Biochemist: The target is an Actinomycetes protein of the endonuclease/exonuclease/phosphatase family: MWIVAGAGFLFAPNGIPHQVSGQQHSTVTEGNLTVVTFNTGSMLTASDFQQLVSTWDPDIIVLPETSGYELREAIETSKYDGQLFETRNDGLPNTYTGQIAPTSVVVNKRLGAAHFTRGPATSFGTVAIEFDDARLPVILGLHTAPPLPRLMNQWRDDINRVVEFGNSIQKPLIIAGDFNATLRHGPLATRGRLIDSQELCSTTPTGTWPAGAPNLLRSPIDHIFVTQGITAHSCQVQQIGYSDHLAYKTQVAVQ

The starting binder is a nanobody: EVQLVESGGGLVQPGGSLRLSCAASGFTFSYYSMSWVRQAPGKGLEWIGRISHRGLAKYNPSLQSLVTISRDNSKNTLYLQMNSLRAEDTATYYCARVYSGLGIYDYWGQGTTVTVSS

Co-folded model of the target and the binder:
């Protein structure tokens, strides 16, 4: 006997339902979506992914610095019913070592079909997706250039283009990923219609990096932003595996 | 002031072994992932591997049988053990501190040179 989630749901021995879902096409989409952002630092293991999905059962996972190649085995092993999207990372010019790892977005197929749509042009690329179900928000996953001396212009431009994209979109929108910026940093200080999910949870911003530091010394540079009409609650961070970022989760409701 | 200082380079015969060190100061070493990167003469930078703040290492697949990265957080020191060295391993070897995400490095050492030659 084994528990199966076709669209992601299984029964315990003798038919105990794994989870209430999929029986009501609009229930997950009535805005109780679990969204996670987790920069894995290319350190993701199948066990780490299993922990993430077992702990939070997310609908949408944005994974900066995580390739689809890394994720395919993890998704298969966990039996998470996910559809995978990733950026194509072109490395920055000769001032960097190795390739810039892509950002991946994994969405649970219980949300119905999803496909790429046009996102903002940024230094490391983005993943923008729409669902066939028009009640669901557009999802933008990203990883900005960092605020290092040689990249300061790219950092500012990346964030400005994301904010401009968020202000130009009429549909409900969730933007998640690694911004390499706190809410007090210049480009994010003026966010237009973007609302930080941690502010909606009525919590003090919780830092996400570096994971090795004590809680008070972490910077909140990983964000899930939403547009007006989307509420958020149950904001949590968690250390998973060996990444230098914490995973950040919220639950959102779309109205 | 963040500083990273590599040492332990030099001349070594093919088939030999060498251990490089990187002394870190000016920051809390145990909070950060670290990497080793090398540059052969006339070539671009080649990533060797990364070690997380908690001690898990990942390596460039083409090098993983030849190298081991370790760290001693009590001594603020990063290590690179290299075995079965070949002439193509002749390079300047750098340690670098990983900035958040994507293997982007905010601080680099000045490097130590390894020459593999008969």
């Amino acid at each position: 006997m084994w528990i199966v989630a076709g669209a992601g749901f299984l029964f315990a021995p003798n038919g105990i339902p794994h989870q209430v879902s999929g029986q009501q096409h609009s229930t997950v989409t009535e805005g109780n979506l679990t969204v996670v952002t987790f920069n894995t630092g290319s350190m993701l293991t199948a066990s780490d992914f299993q922990q993430l999905v077992s702990t939070w059962d997310p609908d949408i996972i944005v994974l900066p610095e995580t390739s689809g190649y890394e994720l395919r085995e993890a998704i298969e092993t966990s039996k998470y019913d996910g559809q995978l999207f990733e950026t194509r990372n072109d490395g920055l010019p000769n001032t960097y070592t190795g390739q810039i790892a892509p950002t991946s977005v994994v969405v649970n197929k219980r949300l119905g079909a999803a496909h790429f749509t046009r996102g903002p042009a940024t230094s490391f690329g983005t993943v923008a997706i729409e669902f066939d179900d028009a009640r669901l928000p557009v999802i933008l996953g990203l990883h900005t250039a960092p605020p290092l001396p040689r990249l300061m212009n790219q950092w500012r431009d990346d964030i400005n283009r994301v904010v401009e994209f968020g202000n130009s979109i009429q549909k409900p929108l969730i933007i998640a990923g690694d911004f390499n910026a706190t809410l007090r940093h210049g480009p994010l200080a003026t966010r237009g219609r973007l609302i930080d999910s941690q502010e909606l949870c009525s919590t003090t911003p919780t830092g996400t990096w570096p994971a090795g530091a004590p809680n008070l010394l972490r910077s909140p540079i990983d964000h899930i932003f939403v547009t007006q009409g989307i509420t958020a609650h149950s904001c949590q961070v968690q250390q998973i595996g060996y990444s230098d970022h914490l995973a950040y989760k919220t639950q959102v409701a779309v109205q | 002031e963040v500083q990273l200082v590599e040492s332990g380079g030099g001349l070594v015969q093919p088939g030999g072994s060498l251990r490089l060190s990187c002394a870190a100061s000016g920051f809390t070493f145990s909070y950060y992932s670290m990497s080793w990167v090398r540059q052969a003469p006339g070539k671009g930078l080649e990533w060797i591997g990364r070690i997380s703040h908690r001690g898990l290492a990942k390596y460039n697949p083409s090098l993983q049988s030849l190298v081991t990265i370790s760290r001693d957080n009590s001594k603020n020191t990063l290590y690179l053990q290299m075995n079965s060295l070949r002439a193509e391993d002749t390079a300047t070897y750098y340690c670098a501190r990983v900035y958040s995400g994507l293997g982007i490095y905010d601080y680099w050492g000045q490097g130590t040179t390894v020459t593999v030659s008969s």

How does it sit?

Structural biologist: Every structure and binding change here is a computed prediction, not an observation. Numbering runs sequentially along each chain, without an antibody scheme. The binder's CDR1 lies against target W209 and G212 to P214. CDR2 gathers around target Y242, with binder R50 salt-bridging target E65. CDR3 hydrogen-bonds to that glutamate and covers target F124, H143, P146 and L148.

Biochemist: Each step edits the best design so far, the parent. What do S100→W and L102→N in CDR3 do?

Structural biologist: The pair ranks far worse. Binder S100 hydrogen-bonds to target N180 in the parent, and L102 rests against target F124 and H143. The variant has no reliable placement, so crowding by tryptophan and loss of leucine's hydrophobic contact are only possibilities.

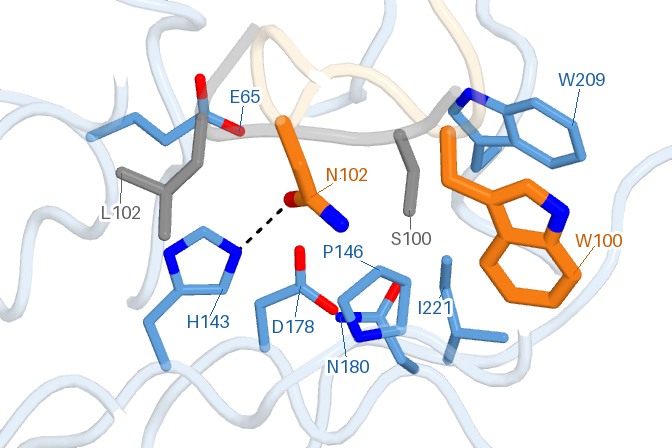
S100→W and L102→N near target E65, H143, N180 and W209, with old side chains gray, new ones orange and target residues blue. Dashes in these pictures mark polar contacts in a single prediction; a bond that most other predictions lack is treated as absent in the text.

Biochemist: And S52→N in CDR2, with G101→S and L102→A?

Structural biologist: Predicted affinity falls sharply. Originally, binder S52 touches target Y242, and the backbones of binder 101 and 102 bond to target E65. The new arrangement is too uncertain to single out a replacement.

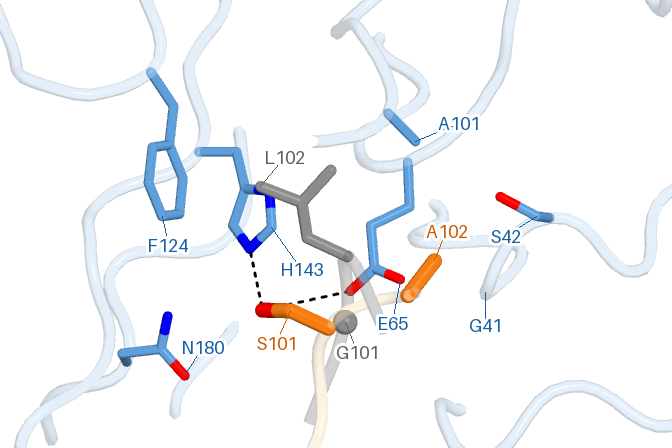
L102→A and G101→S near target G41, E65, F124 and H143.

Biochemist: What about G101→F alone?

Structural biologist: It is predicted to bind far worse, with no dependable pose. Glycine brings the loop close to target E65, probably leaving too little room for a phenyl ring.

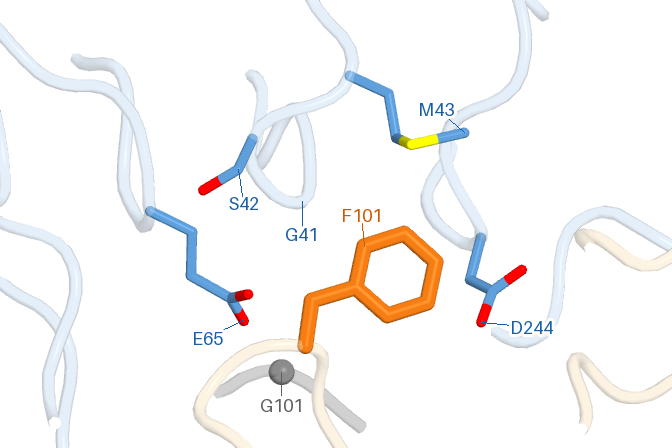
G101→F near target G41, S42 and E65, with the old binder overlaid on the new pose.

Biochemist: Further along CDR3, G103→I and I104→L?

Structural biologist: The ranking is about level, so the parent stays. Binder I103 reaches target Q99, and position 104 trades target I100 for F124 while keeping P146. Losses may offset this: binder L102 gives up its bond to target E65, and binder D106 leaves target L148.

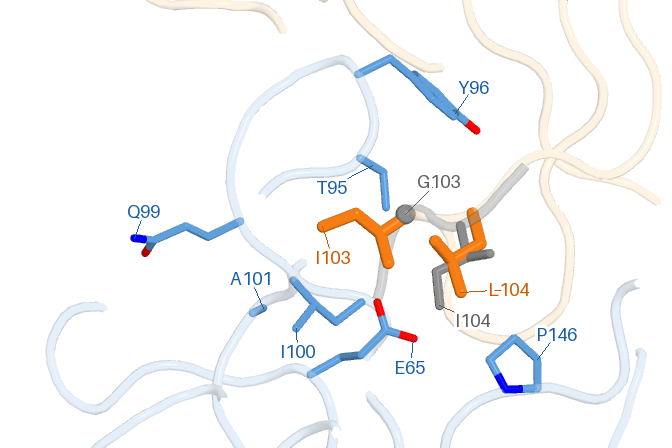
G103→I and I104→L near target Q99, I100 and P146.

Biochemist: How do R54→S in CDR2 and D106→T in CDR3 fare?

Structural biologist: They rank worse. Arginine bonds to the backbone of target G241 and lies along Y242, whereas serine only grazes that ring. Threonine keeps the contact with target L148, making the lost arginine the likelier cause.

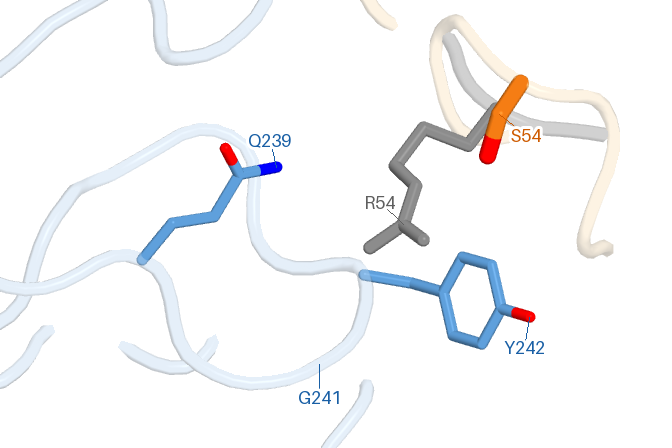
R54→S near target Q239, G241 and Y242.

Biochemist: And L56→Y in CDR2?

Structural biologist: Predicted affinity hardly moves, and leucine stays. Tyrosine adds target M43 to the existing Y242 contact, while binder S100 switches its hydrogen bond from target N180 to E65. The larger surface brings no evident benefit.

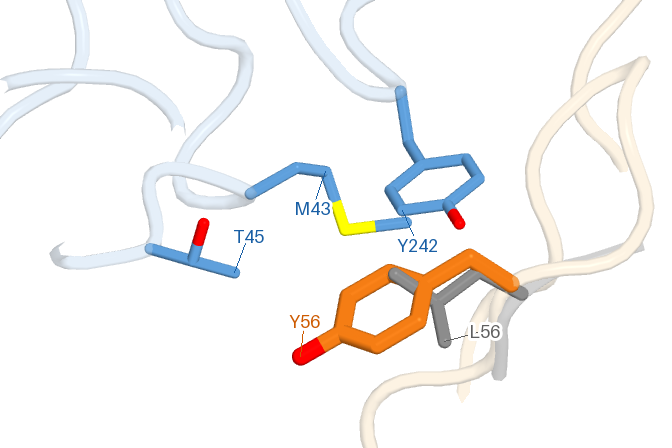
L56→Y near target M43, T45 and Y242.

Biochemist: What of Y31→W in CDR1 with H53→Y in CDR2?

Structural biologist: This ranks better and becomes the parent. Tryptophan keeps the contacts with target G212, A213, P214 and L217, adds P210 and bonds to the G212 backbone, as suits a broad ring with an NH donor. Binder Y53 extends from target G212 to A211, S243 and D244, and hydrogen-bonds to Q239. Either replacement could supply the gain.

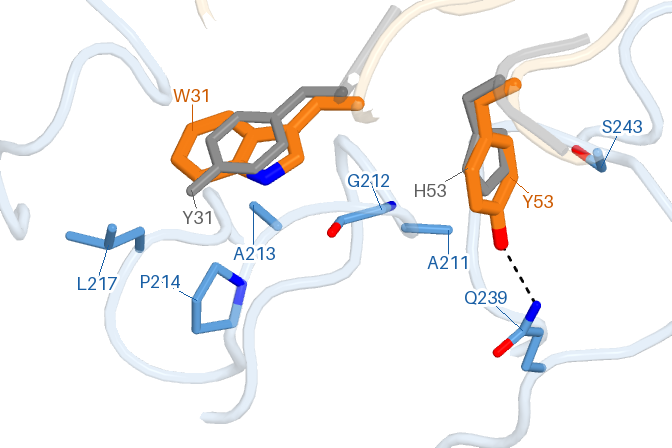
Y31→W and H53→Y near target A211, G212, P214 and Q239.

Biochemist: Then Y53→H, with Y99→V and G101→S in CDR3?

Structural biologist: Predicted affinity rises, and all three carry forward. Where this parent's glycine only brushes target E65, serine bonds to it through both backbone and side chain and touches target G41, a plausible source of the gain. Valine keeps target P146 and L148 but releases P147 and W209, and histidine loses tyrosine's close contacts. The pose also shifts: binder L102 gains target F124, binder I104 gains target L151, and binder K58 loses its bond to target S42. Credit cannot be separated.

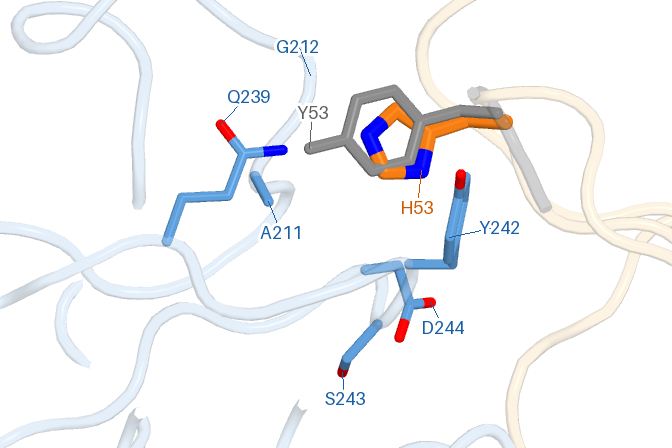
Y53→H near target A211, G212, Q239 and D244.

Biochemist: What does I104→L do by itself?

Structural biologist: It is predicted to bind better, giving a new parent. Leucine retains target P146 and L151 and leaves F124, while binder L102 gains target P102. Moving the side-chain branch may help the loop settle into this hydrophobic patch. Its earlier neutral showing involved G103→I and a different parent.

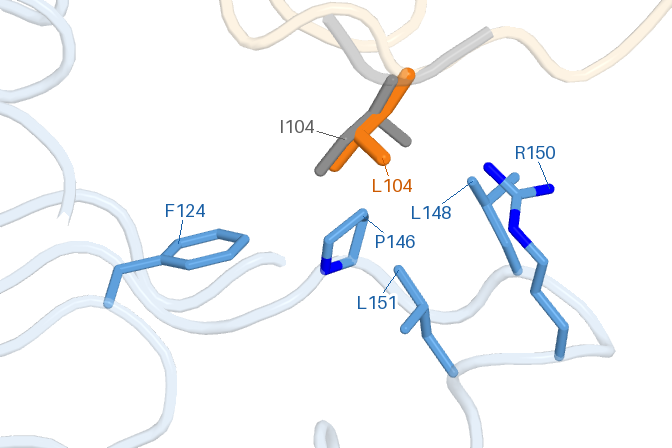
I104→L near target F124, P146 and L151.

Biochemist: How about S33→Y in CDR1 and R50→K in CDR2?

Structural biologist: The design ranks worse, which the contacts do not readily explain. Serine scarcely meets the target, whereas tyrosine touches target G41, M43, S243 and D244 and bonds to the backbone at Y242 and D244. Lysine preserves arginine's contacts with target G41 and M43. Binder S101 gains a bond to target S42, and binder L102 exchanges target P102 for I100.

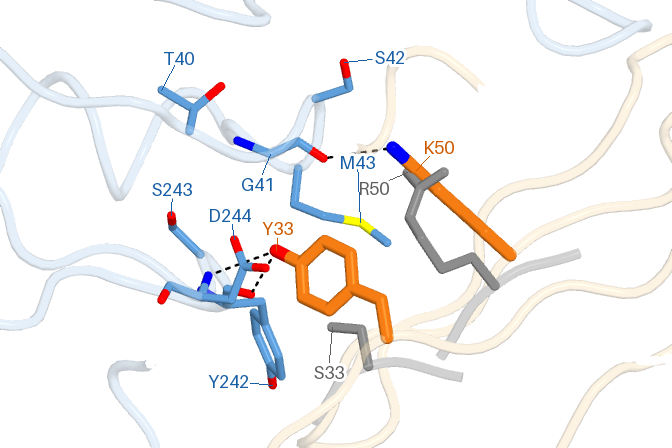
S33→Y and R50→K near target G41, M43, Y242 and D244.

Biochemist: And R50→N with S100→H?

Structural biologist: Predicted affinity falls. The shorter asparagine loses the bond to target G41 and only skims M43. Histidine presses against target E65, F124 and H143, where serine just brushed E65. The pose shifts and binder L102 loses target F124, so histidine may compete for its space.

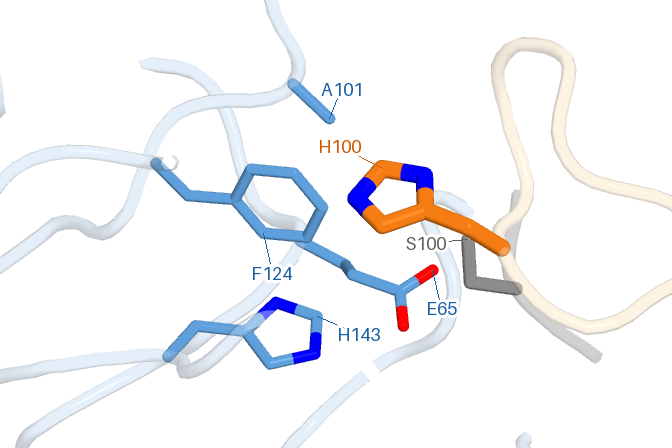
S100→H near target E65, F124 and H143.

Biochemist: What happens with H53→F, L56→R and V99→Y?

Structural biologist: They rank far worse. Phenylalanine sits closer against target A211, G212 and D244, while the other two keep their predecessors' partners. Binder L102 loses target P102, but new polar contacts appear elsewhere, so the size of the drop is unexplained.

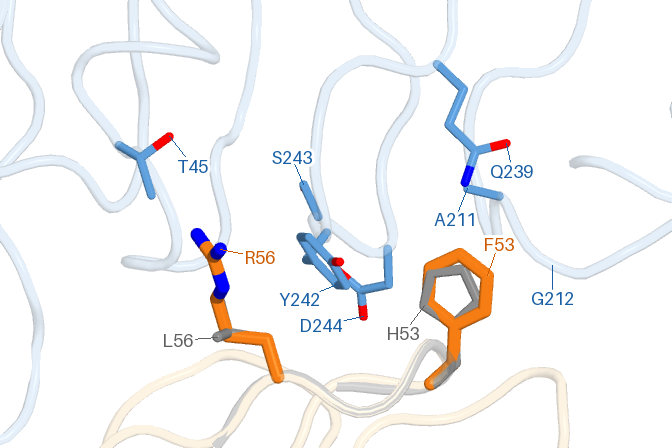
H53→F and L56→R near target A211, G212, Y242 and D244.

Biochemist: S52→M and H53→L?

Structural biologist: That variant is predicted to bind far worse and cannot be placed with confidence. The parent's small serine sits against target Y242, with histidine lightly touching the nearby loops. A long methionine may not fit, though neither replacement is isolated.

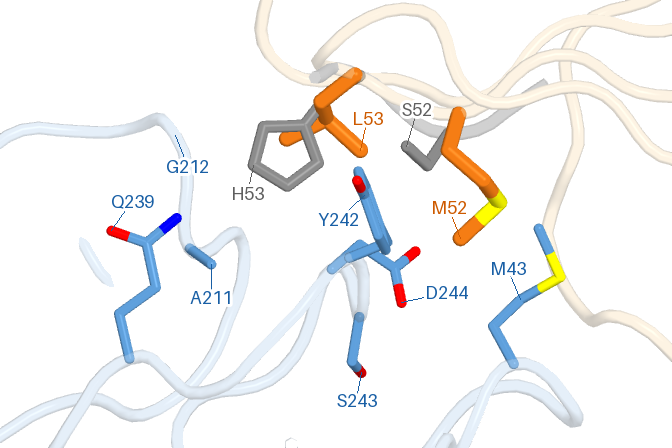
S52→M and H53→L near target M43, Q239 and Y242.

Biochemist: What about R50→Y, L56→V and S101→G?

Structural biologist: Predicted affinity falls steeply. Tyrosine loses arginine's bond to target G41, valine loses target M43, and glycine keeps only the backbone bond to target E65. The binder shifts, its Y32 and H53 gaining contacts while its W31 loses the bond to target G212. Shedding these hydrogen bonds together probably matters.

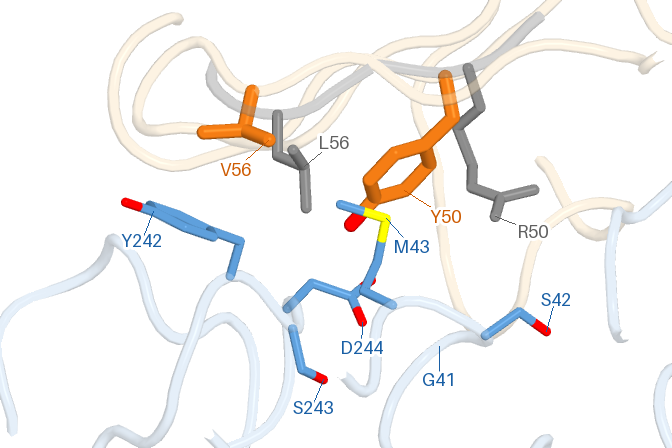
R50→Y and L56→V near target G41, M43 and Y242.

Biochemist: And L56→R alone?

Structural biologist: It ranks about the same, so the parent stands. Arginine keeps target M43 and Y242, adding a bond to the M43 backbone and a salt bridge to target D48. The cost of stripping water from those charges may cancel the benefit. This suggests that the earlier drop with H53→F and V99→Y is not arginine's doing alone.

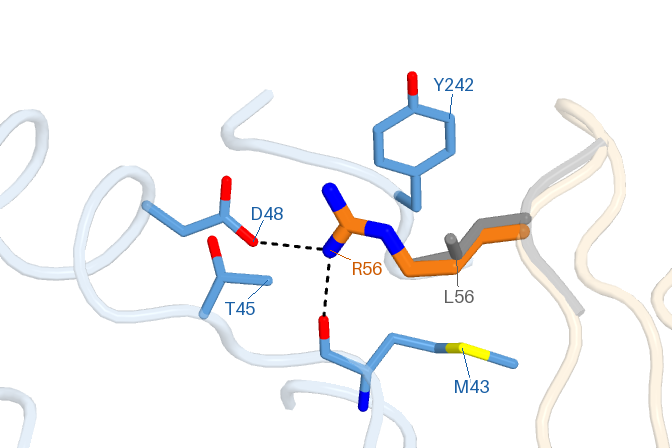
L56→R near target M43, D48 and Y242.

Biochemist: What of I51→F and S52→L in CDR2, with S100→Y?

Structural biologist: The combination ranks far worse, without a trustworthy pose. In the parent, binder I51 grazes target M43, S52 meets target Y242, and S100 grazes target E65. All three grow, so crowding is plausible.

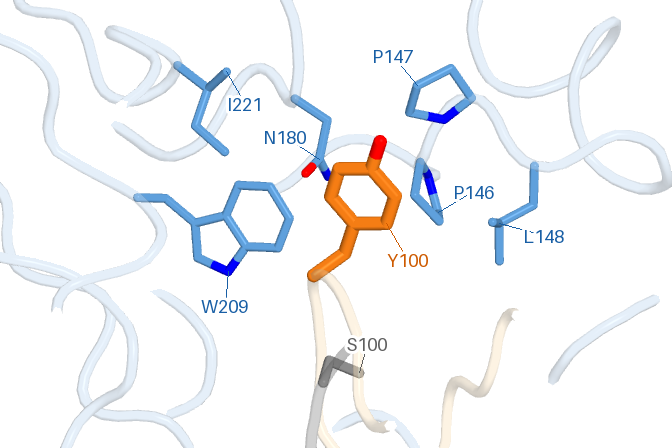
S100→Y near target P146, N180 and W209, with the old binder overlaid on the new pose.

Biochemist: Which design is best overall?

Structural biologist: The one carrying Y31→W, Y99→V, G101→S and I104→L, with histidine restored at 53. It ranks far better than the start and has a confidently predicted interface: EVQLVESGGGLVQPGGSLRLSCAASGFTFSWYSMSWVRQAPGKGLEWIGRISHRGLAKYNPSLQSLVTISRDNSKNTLYLQMNSLRAEDTATYYCARVVSSLGLYDYWGQGTTVTVSS

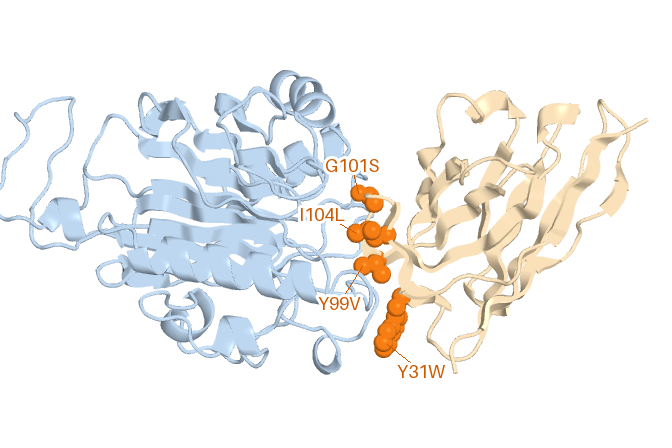
The final complex, target pale blue and binder pale orange, with side chains that differ from the start as orange spheres.

Biochemist: So what does this target want from a binder?

Structural biologist: The predictions favor a broad aromatic, W31, against the target's P210 to L217 stretch, and a small hydrogen-bonding S101 at target E65. They favor aliphatic V99, L102 and L104 over the patch around target F124 and P146, although I104→L is the only gain isolated. In CDR2, they favor long arginines at 50 and 54, reaching the target backbone at G41 and G241. Binder position 56 accepts leucine, tyrosine or arginine about equally.

They disfavor phenylalanine at binder 101. Designs that enlarge binder S52 or S100, or replace R50, R54 or L102, also rank worse, always alongside other replacements. Extra contacts alone do not reliably raise predicted affinity.